# Editing a minibinder against spore protein YabP

The target was spore protein YabP, from Bacillota.

Target sequence: MSENKLSLKPQNITLQDRERLNITGVNNVDSYNDTTIILSTIKGGLNIKGENLNISKLNLDDGSLKISGTINSLTYISKEGAPKNLLERLFK

Starting binder sequence: SEEEEIELEAAELLAIAKELAAEAKDKRIKRRAINIISTFRRMMRNYRRQVAEAKSEEEREEALEFLKAIVKWFRRKVRRVEEEMQQ

Structure prediction before any mutation:
Amino acid sequence: MSENKLSLKPQNITLQDRERLNITGVNNVDSYNDTTIILSTIKGGLNIKGENLNISKLNLDDGSLKISGTINSLTYISKEGAPKNLLERLFK
Amino acid sequence: SEEEEIELEAAELLAIAKELAAEAKDKRIKRRAINIISTFRRMMRNYRRQVAEAKSEEEREEALEFLKAIVKWFRRKVRRVEEEMQQ
């Protein structure tokens, strides 16, 4: 049951023109401001950096998220998700 | 209406989150509560913009779905902080 839920669902990330970012497999939005969005996802914690970042759609039931703005980088933090201690360091 | 009920829940959650931020003795928990409130307000500002710019029933329905998602996210976050403060 739990293995089927987590390991069978692929994550997709689509970035159009560095301005429109679509992500699946999102478990939670951990932080969000104009320059940084931190997500917990089925493939780990994900740090999104950019300018004028905006979450325009969110569906936590199917794990989808749409972000607009200028995207500078997407960085996975770890395979095991965004650890609580790491998130606290990012919010100093 | 459904929108009014959801916005009432959001206001109640915001009041709880503010109280948790004020009462927290642990600096990490207090900072987390403050950040959750800030994130919530940013999402709500975007929701209000979507409502103001909506020109069709479909766009209004999309904004309502966004509001529902924001409140669901906020409820989870506030309850997590509340639990951490109790133990």

All structures and binding outcomes described here were predicted by computation rather than measured.

## Step 1: E84->D

Binder E84, in helix 3, had no lasting contact with the target. Shortening it to aspartate left predicted binding unchanged. D84 kept the negative charge and also stayed clear of the target, so the starting design remained the running best.

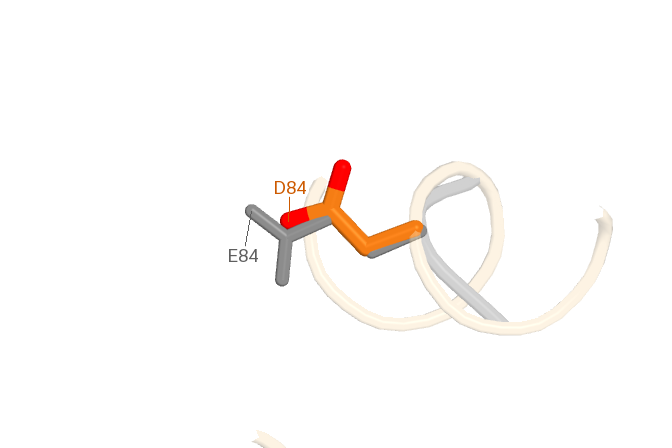
E84->D with the old binder laid onto the new pose, the old side chain gray and the new one orange; target residues, blue in these close-ups, are too distant to appear. Throughout, dashed lines are the polar contacts of just the one model drawn; the text counts only contacts that most of the models share.

## Step 2: R42->F

In helix 2, binder R42 lay against target Y32 and N33 and formed a salt bridge with D34. With phenylalanine there, predicted binding improved, and the variant became the running best. F42 gave up the salt bridge but rested against Y32, N33 and D34. A rigid aromatic ring probably covered this patch better than a flexible, charged chain.

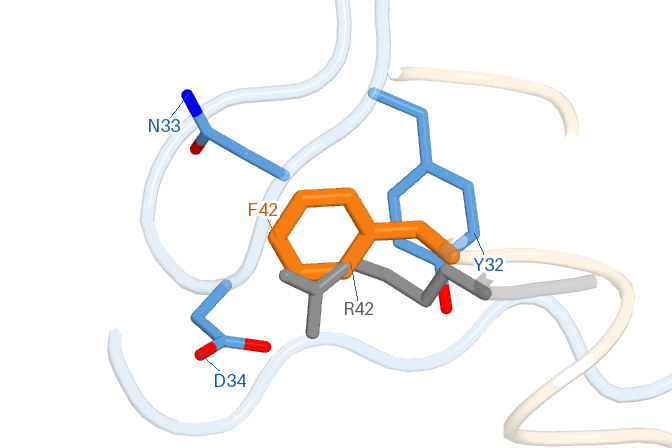
R42->F beside target Y32, N33 and D34.

## Step 3: Q50->P

Binder Q50, farther along helix 2, hydrogen-bonded to the backbone of target S56. Proline was computed to be strongly unfavorable, and the variant could not be placed reliably on the target. Proline cannot supply that bond and lacks the backbone NH that a helix needs, so it may have cost both the contact and the local fold.

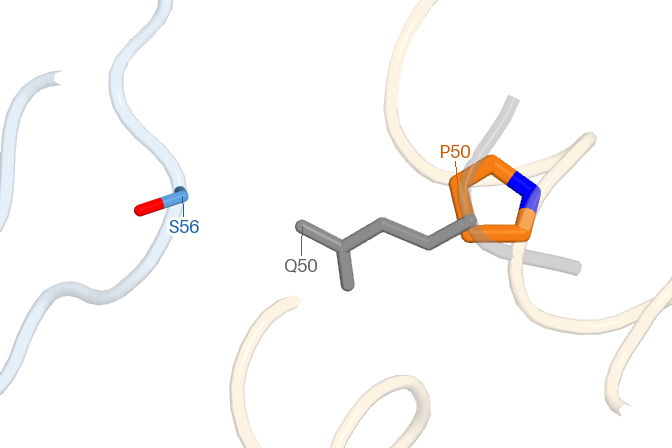
Q50->P near target S56, with the variant laid onto the earlier design's pose.

## Step 4: A69->Q + K77->Y

Both positions lay in binder helix 3, where A69 touched target L58 and K77 formed a salt bridge with target D30. Together the edits left predicted binding about where it was, and neither was kept.

Q69 reached target L58 and N59 and hydrogen-bonded to the L60 backbone, while Y77 leaned on N28 and hydrogen-bonded to D30. Binder N46 gained contact with target N54, and binder W73 lost its packing against V29. Gains and losses may have cancelled, but the two edits could not be judged separately.

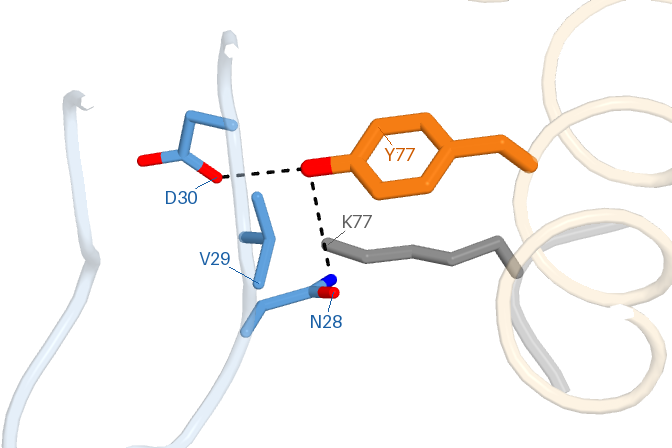
The K77->Y edit with target N28, V29 and D30.

## Step 5: F42->D + F66->Y

Binder F42 covered target Y32, N33 and D34, while F66, in helix 3, lay along the target strand from I55 to L58. Predicted binding was sharply reduced by the pair, and no trustworthy model of the complex emerged. Aspartate would remove a ring and put a negative charge near target D34, and tyrosine might press a hydroxyl into a close-fitting site. Either or both could have been responsible.

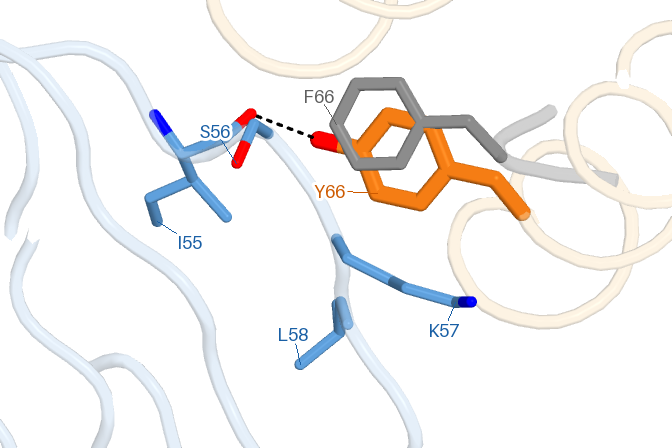
The F66->Y edit with target I55, S56, K57 and L58.

## Step 6: R45->Y

In the running best, binder R45 on helix 2 formed a salt bridge with target D34. Tyrosine was expected to hurt binding. Y45 found no lasting partner, so the likely cost was a charge pair lost with nothing in exchange. The ring that suited position 42 had no comparable role one turn away.

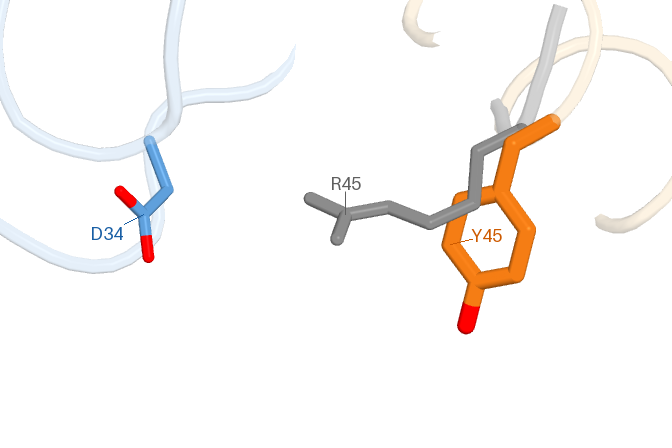
R45->Y near target D34.

## Step 7: R45->E + R49->M

These edits replaced two arginines on binder helix 2: R45, paired with target D34, and R49, hydrogen-bonded to target N54. The combination reduced predicted binding.

Neither new side chain held on to the target. Elsewhere, binder N46 picked up target N54 and binder W73 lost its packing against V29. Losing both polar links was a plausible cause, perhaps compounded by repulsion between E45 and target D34, though the share of R49->M was unknown.

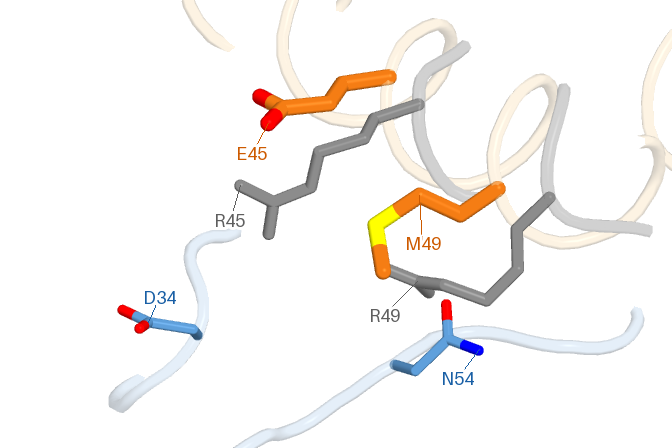
R45->E + R49->M with target D34 and N54.

## Step 8: E84->I

Binder E84, which had no regular partner on the target, was changed to a branched hydrophobic residue. Predicted binding was unaffected. I84 did not engage the target either, and together with step 1 this suggested that the position contributed little to the interface.

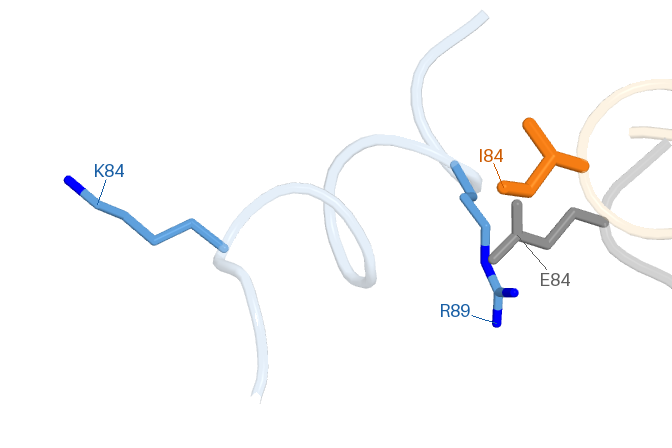
E84->I with target K84 and R89.

## Step 9: K77->N

Binder K77 still formed its salt bridge with target D30. Replacing it with asparagine improved predicted binding by a large margin, and this design, which also carried F42, became the running best.

N77 hydrogen-bonded to target N28 instead. Binder N46 gained contact with target N54, while binder F66 lost L58. An exposed salt bridge on a flexible lysine can be worth little, and a short amide may have let helix 3 sit more comfortably than lysine or the bulky tyrosine of step 4. The contacts alone did not explain the size of the gain.

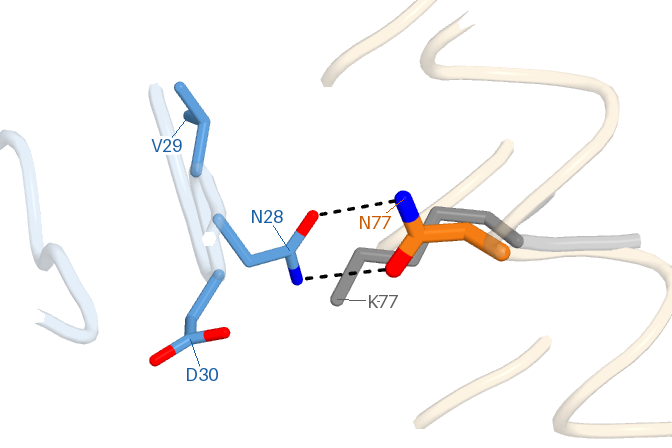
K77->N beside target N28, V29 and D30.

## Step 10: N46->M

From helix 2, binder N46 hydrogen-bonded to target Y32, N54 and the I55 backbone, and also nestled against N54. Methionine was computed to be unfavorable. M46 touched only target S56, and the hydrogen bonds were gone. The site appeared to need a short polar group that could satisfy the target's exposed backbone and nearby side chains.

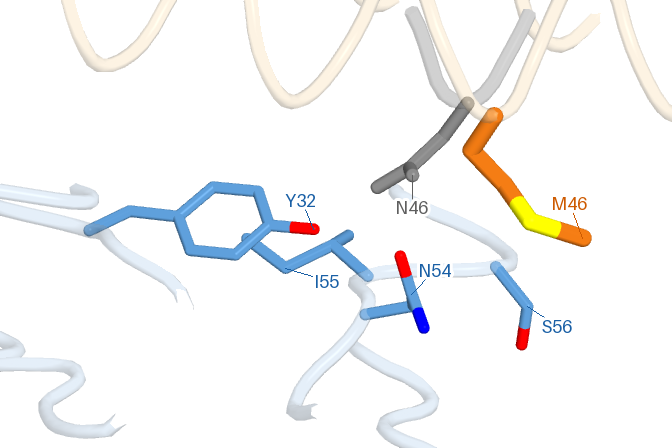
N46->M among target Y32, N54, I55 and S56.

## Step 11: R45->F

Binder R45, still paired with target D34, was exchanged for phenylalanine. Predicted binding was reduced. Like tyrosine, F45 made no persistent contact, which pointed to the missing positive charge, rather than tyrosine's hydroxyl, as the problem.

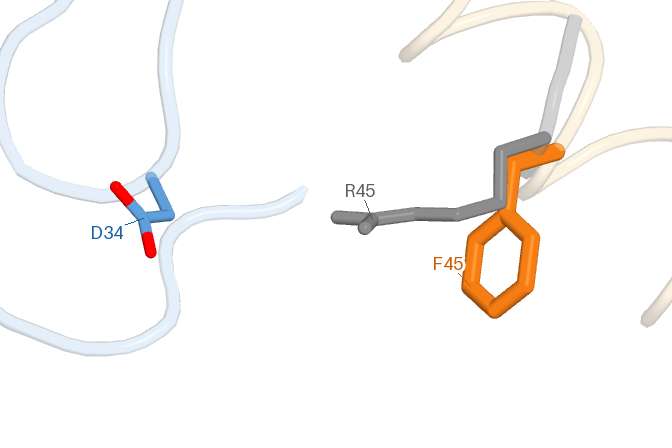
R45->F near target D34.

## Step 12: W73->Y

Binder W73, in helix 3, rested against target V29, L58 and L60 and hydrogen-bonded to N28 and the V29 backbone. With tyrosine, predicted binding was essentially unchanged, and W73 stayed. Y73 lost the bond to N28 but preserved the backbone bond and the hydrophobic contacts. An aromatic ring bearing a hydrogen-bond donor seemed to be enough here.

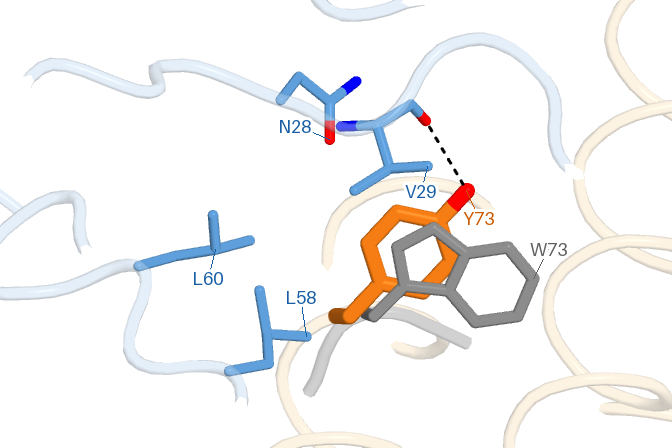
W73->Y with target N28, V29, L58 and L60.

## Step 13: R76->F

On helix 3, binder R76 hydrogen-bonded to the backbone of target N27 and lay against L60. Phenylalanine was expected neither to help nor to hurt, and it was not kept. F76 touched target M1 and N28 instead, apparently trading one modest set of contacts for another.

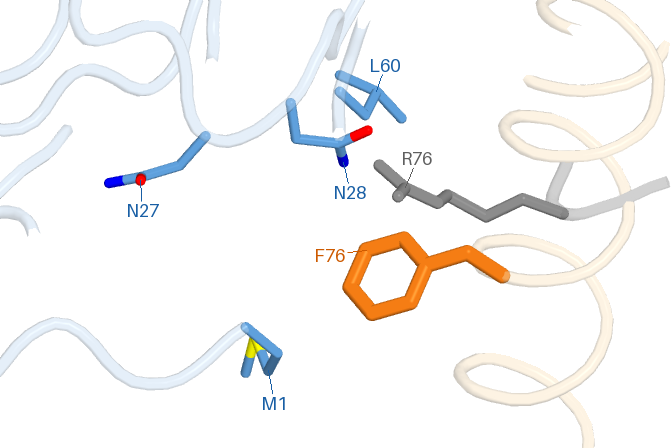
R76->F with target M1, N27, N28 and L60.

## Step 14: R45->Y

Tyrosine replaced binder R45, the partner of target D34, this time in the design carrying N77. The edit was again computed to be unfavorable. Y45 remained unengaged, so the apparent value of the salt bridge held with either residue at binder position 77.

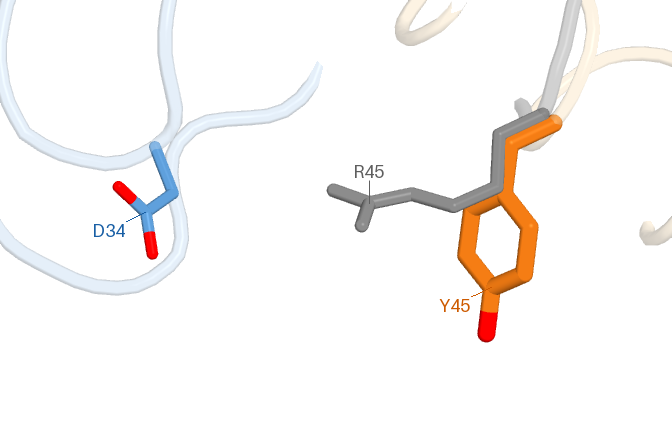
R45->Y and target D34.

## Step 15: R32->N + R76->Q

Binder R32, in helix 2, had no consistent target contact, whereas R76 reached the backbone of target N27 and the side chain of L60. Replacing both made no real difference to predicted binding, and the arginines stayed. N32 remained free of the target and Q76 only grazed L60. As in step 13, the contacts of R76 looked dispensable.

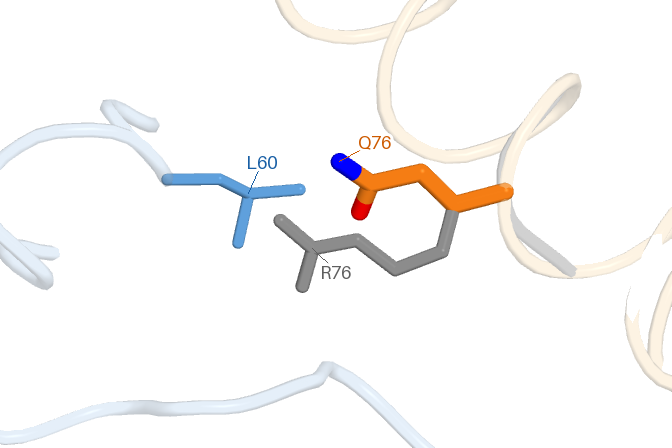
The R76->Q edit near target L60, with the old binder laid onto the new pose.

## Step 16: F66->K

Binder F66 lay across target I55, S56 and K57. Lysine there greatly reduced predicted binding. K66 hydrogen-bonded to the I55 backbone but lost the ring's packing, and binder Q50 also lost its bond to the target S56 backbone. A broad nonpolar face probably seated the binder on this strand, and a positive charge near target K57 may have added to the cost.

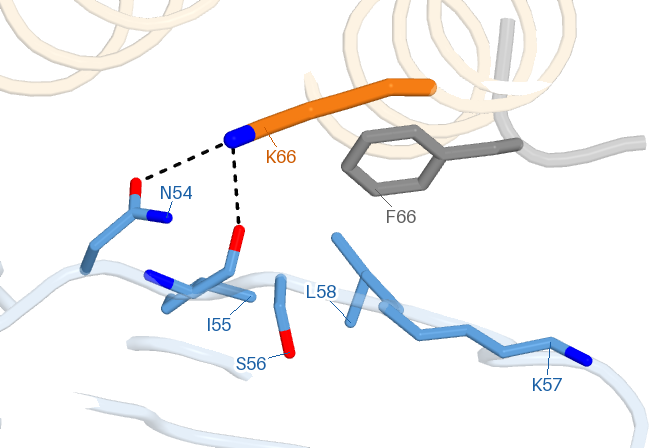
F66->K along target N54, I55, S56, K57 and L58.

## Step 17: A69->Q

Binder A69, which touched only target L58, was changed to glutamine, now on its own and with N77 in place. Predicted binding improved, and Q69 joined the running best.

The longer side chain lay against target L58 and N59 and hydrogen-bonded to D61 and the L60 backbone. Binder F66 regained L58 and K72 gained L60, although W73 lost its packing against both leucines. Glutamine probably helped by reaching polar groups in the target loop that alanine could not. In step 4, Y77 may have masked this benefit, or the benefit may have depended on N77.

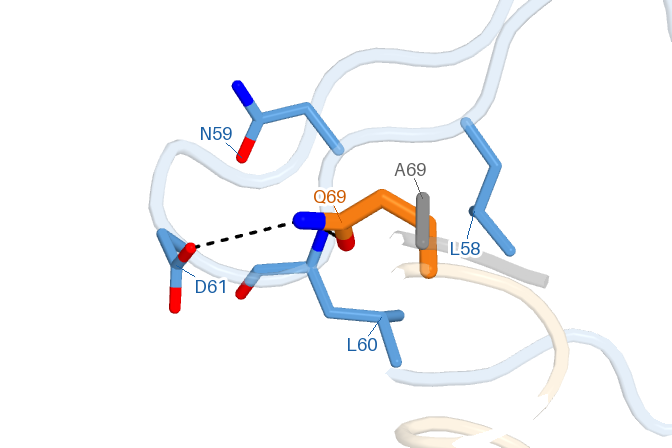
A69->Q with target L58, N59, L60 and D61.

## Step 18: R32->L

In the running best, binder R32 sat close to the like charge of target K84. Leucine left predicted binding much the same and was not carried forward. L32 removed that pairing and touched L87 on a target helix, but both changes were apparently too peripheral to matter.

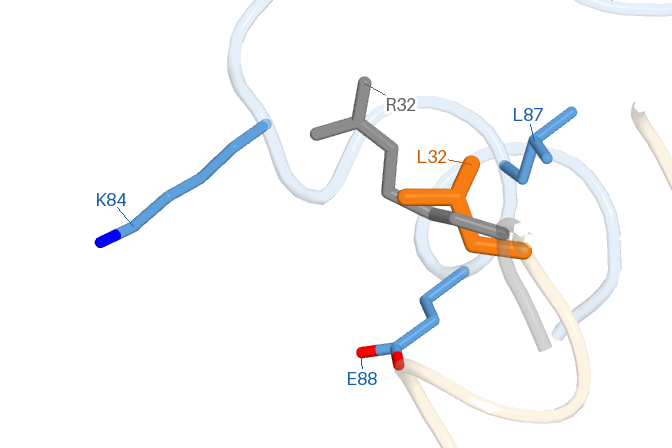
R32->L near target K84, L87 and E88.

## Step 19: R28->G + N46->D

Both edits fell in binder helix 2. R28 lay against target E88 and formed a salt bridge with it, while N46 at this stage hydrogen-bonded only to the target I55 backbone. The pair was computed to be favorable and became the running best.

G28 merely brushed E88. D46 kept the I55 backbone bond, hydrogen-bonded to target Y32 and fitted against Y32 and N54. Binder R45 gained hydrogen bonds to target Y32 and the L53 backbone, while F66 lost contact with S56. Aspartate, short and polar unlike methionine, may have organized this network, but neither edit was tested alone and the credit belonged to the pair.

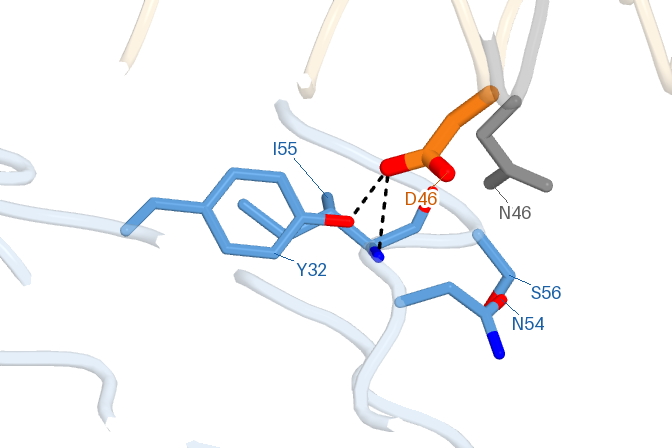
The N46->D edit with target Y32, N54, I55 and S56.

## The final design

The best design overall carried R28->G + R42->F + N46->D + A69->Q + K77->N. Its predicted binding was greatly improved over the start, and its interface was modelled with confidence.

Final binder sequence: SEEEEIELEAAELLAIAKELAAEAKDKGIKRRAINIISTFRFMMRDYRRQVAEAKSEEEREEALEFLKQIVKWFRRNVRRVEEEMQQ

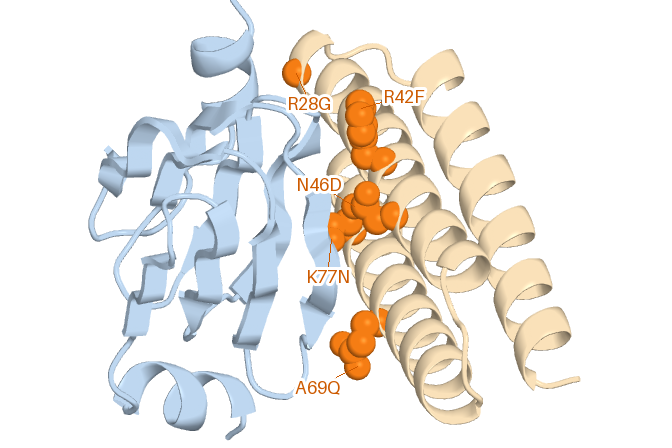
The final complex, with the target pale blue, the binder pale orange and the side chains that differ from the start shown as orange spheres.

## What the target wanted from a binder

Around target Y32 to D34, the predictions favored an aromatic ring at binder position 42 and arginine at 45 to pair with D34. Binder T39 and M43 also contacted Y32, and R31 and N35 reached the target helix at E88 and L87, although these positions were never varied.

Along the target strand from N54 to L58, the models favored phenylalanine at binder position 66 and a short polar residue at 46, either asparagine or, alongside G28, aspartate. Binder Q50 added a bond to the target backbone.

At target L60 and D61, they favored glutamine at binder position 69, next to the salt bridge from K72. Near target N28 and V29, they favored a small amide at 77 and accepted either tryptophan or tyrosine at 73. Binder positions 32, 76 and 84 tolerated every replacement tried.

The predictions argued against proline at binder position 50, lysine at 66, methionine at 46, any tested replacement of R45, and the pair F42->D + F66->Y. Salt bridges had to be judged individually: predicted binding improved when those at 42 and 77 gave way to packing or a hydrogen bond, but fell whenever the one at 45 was lost.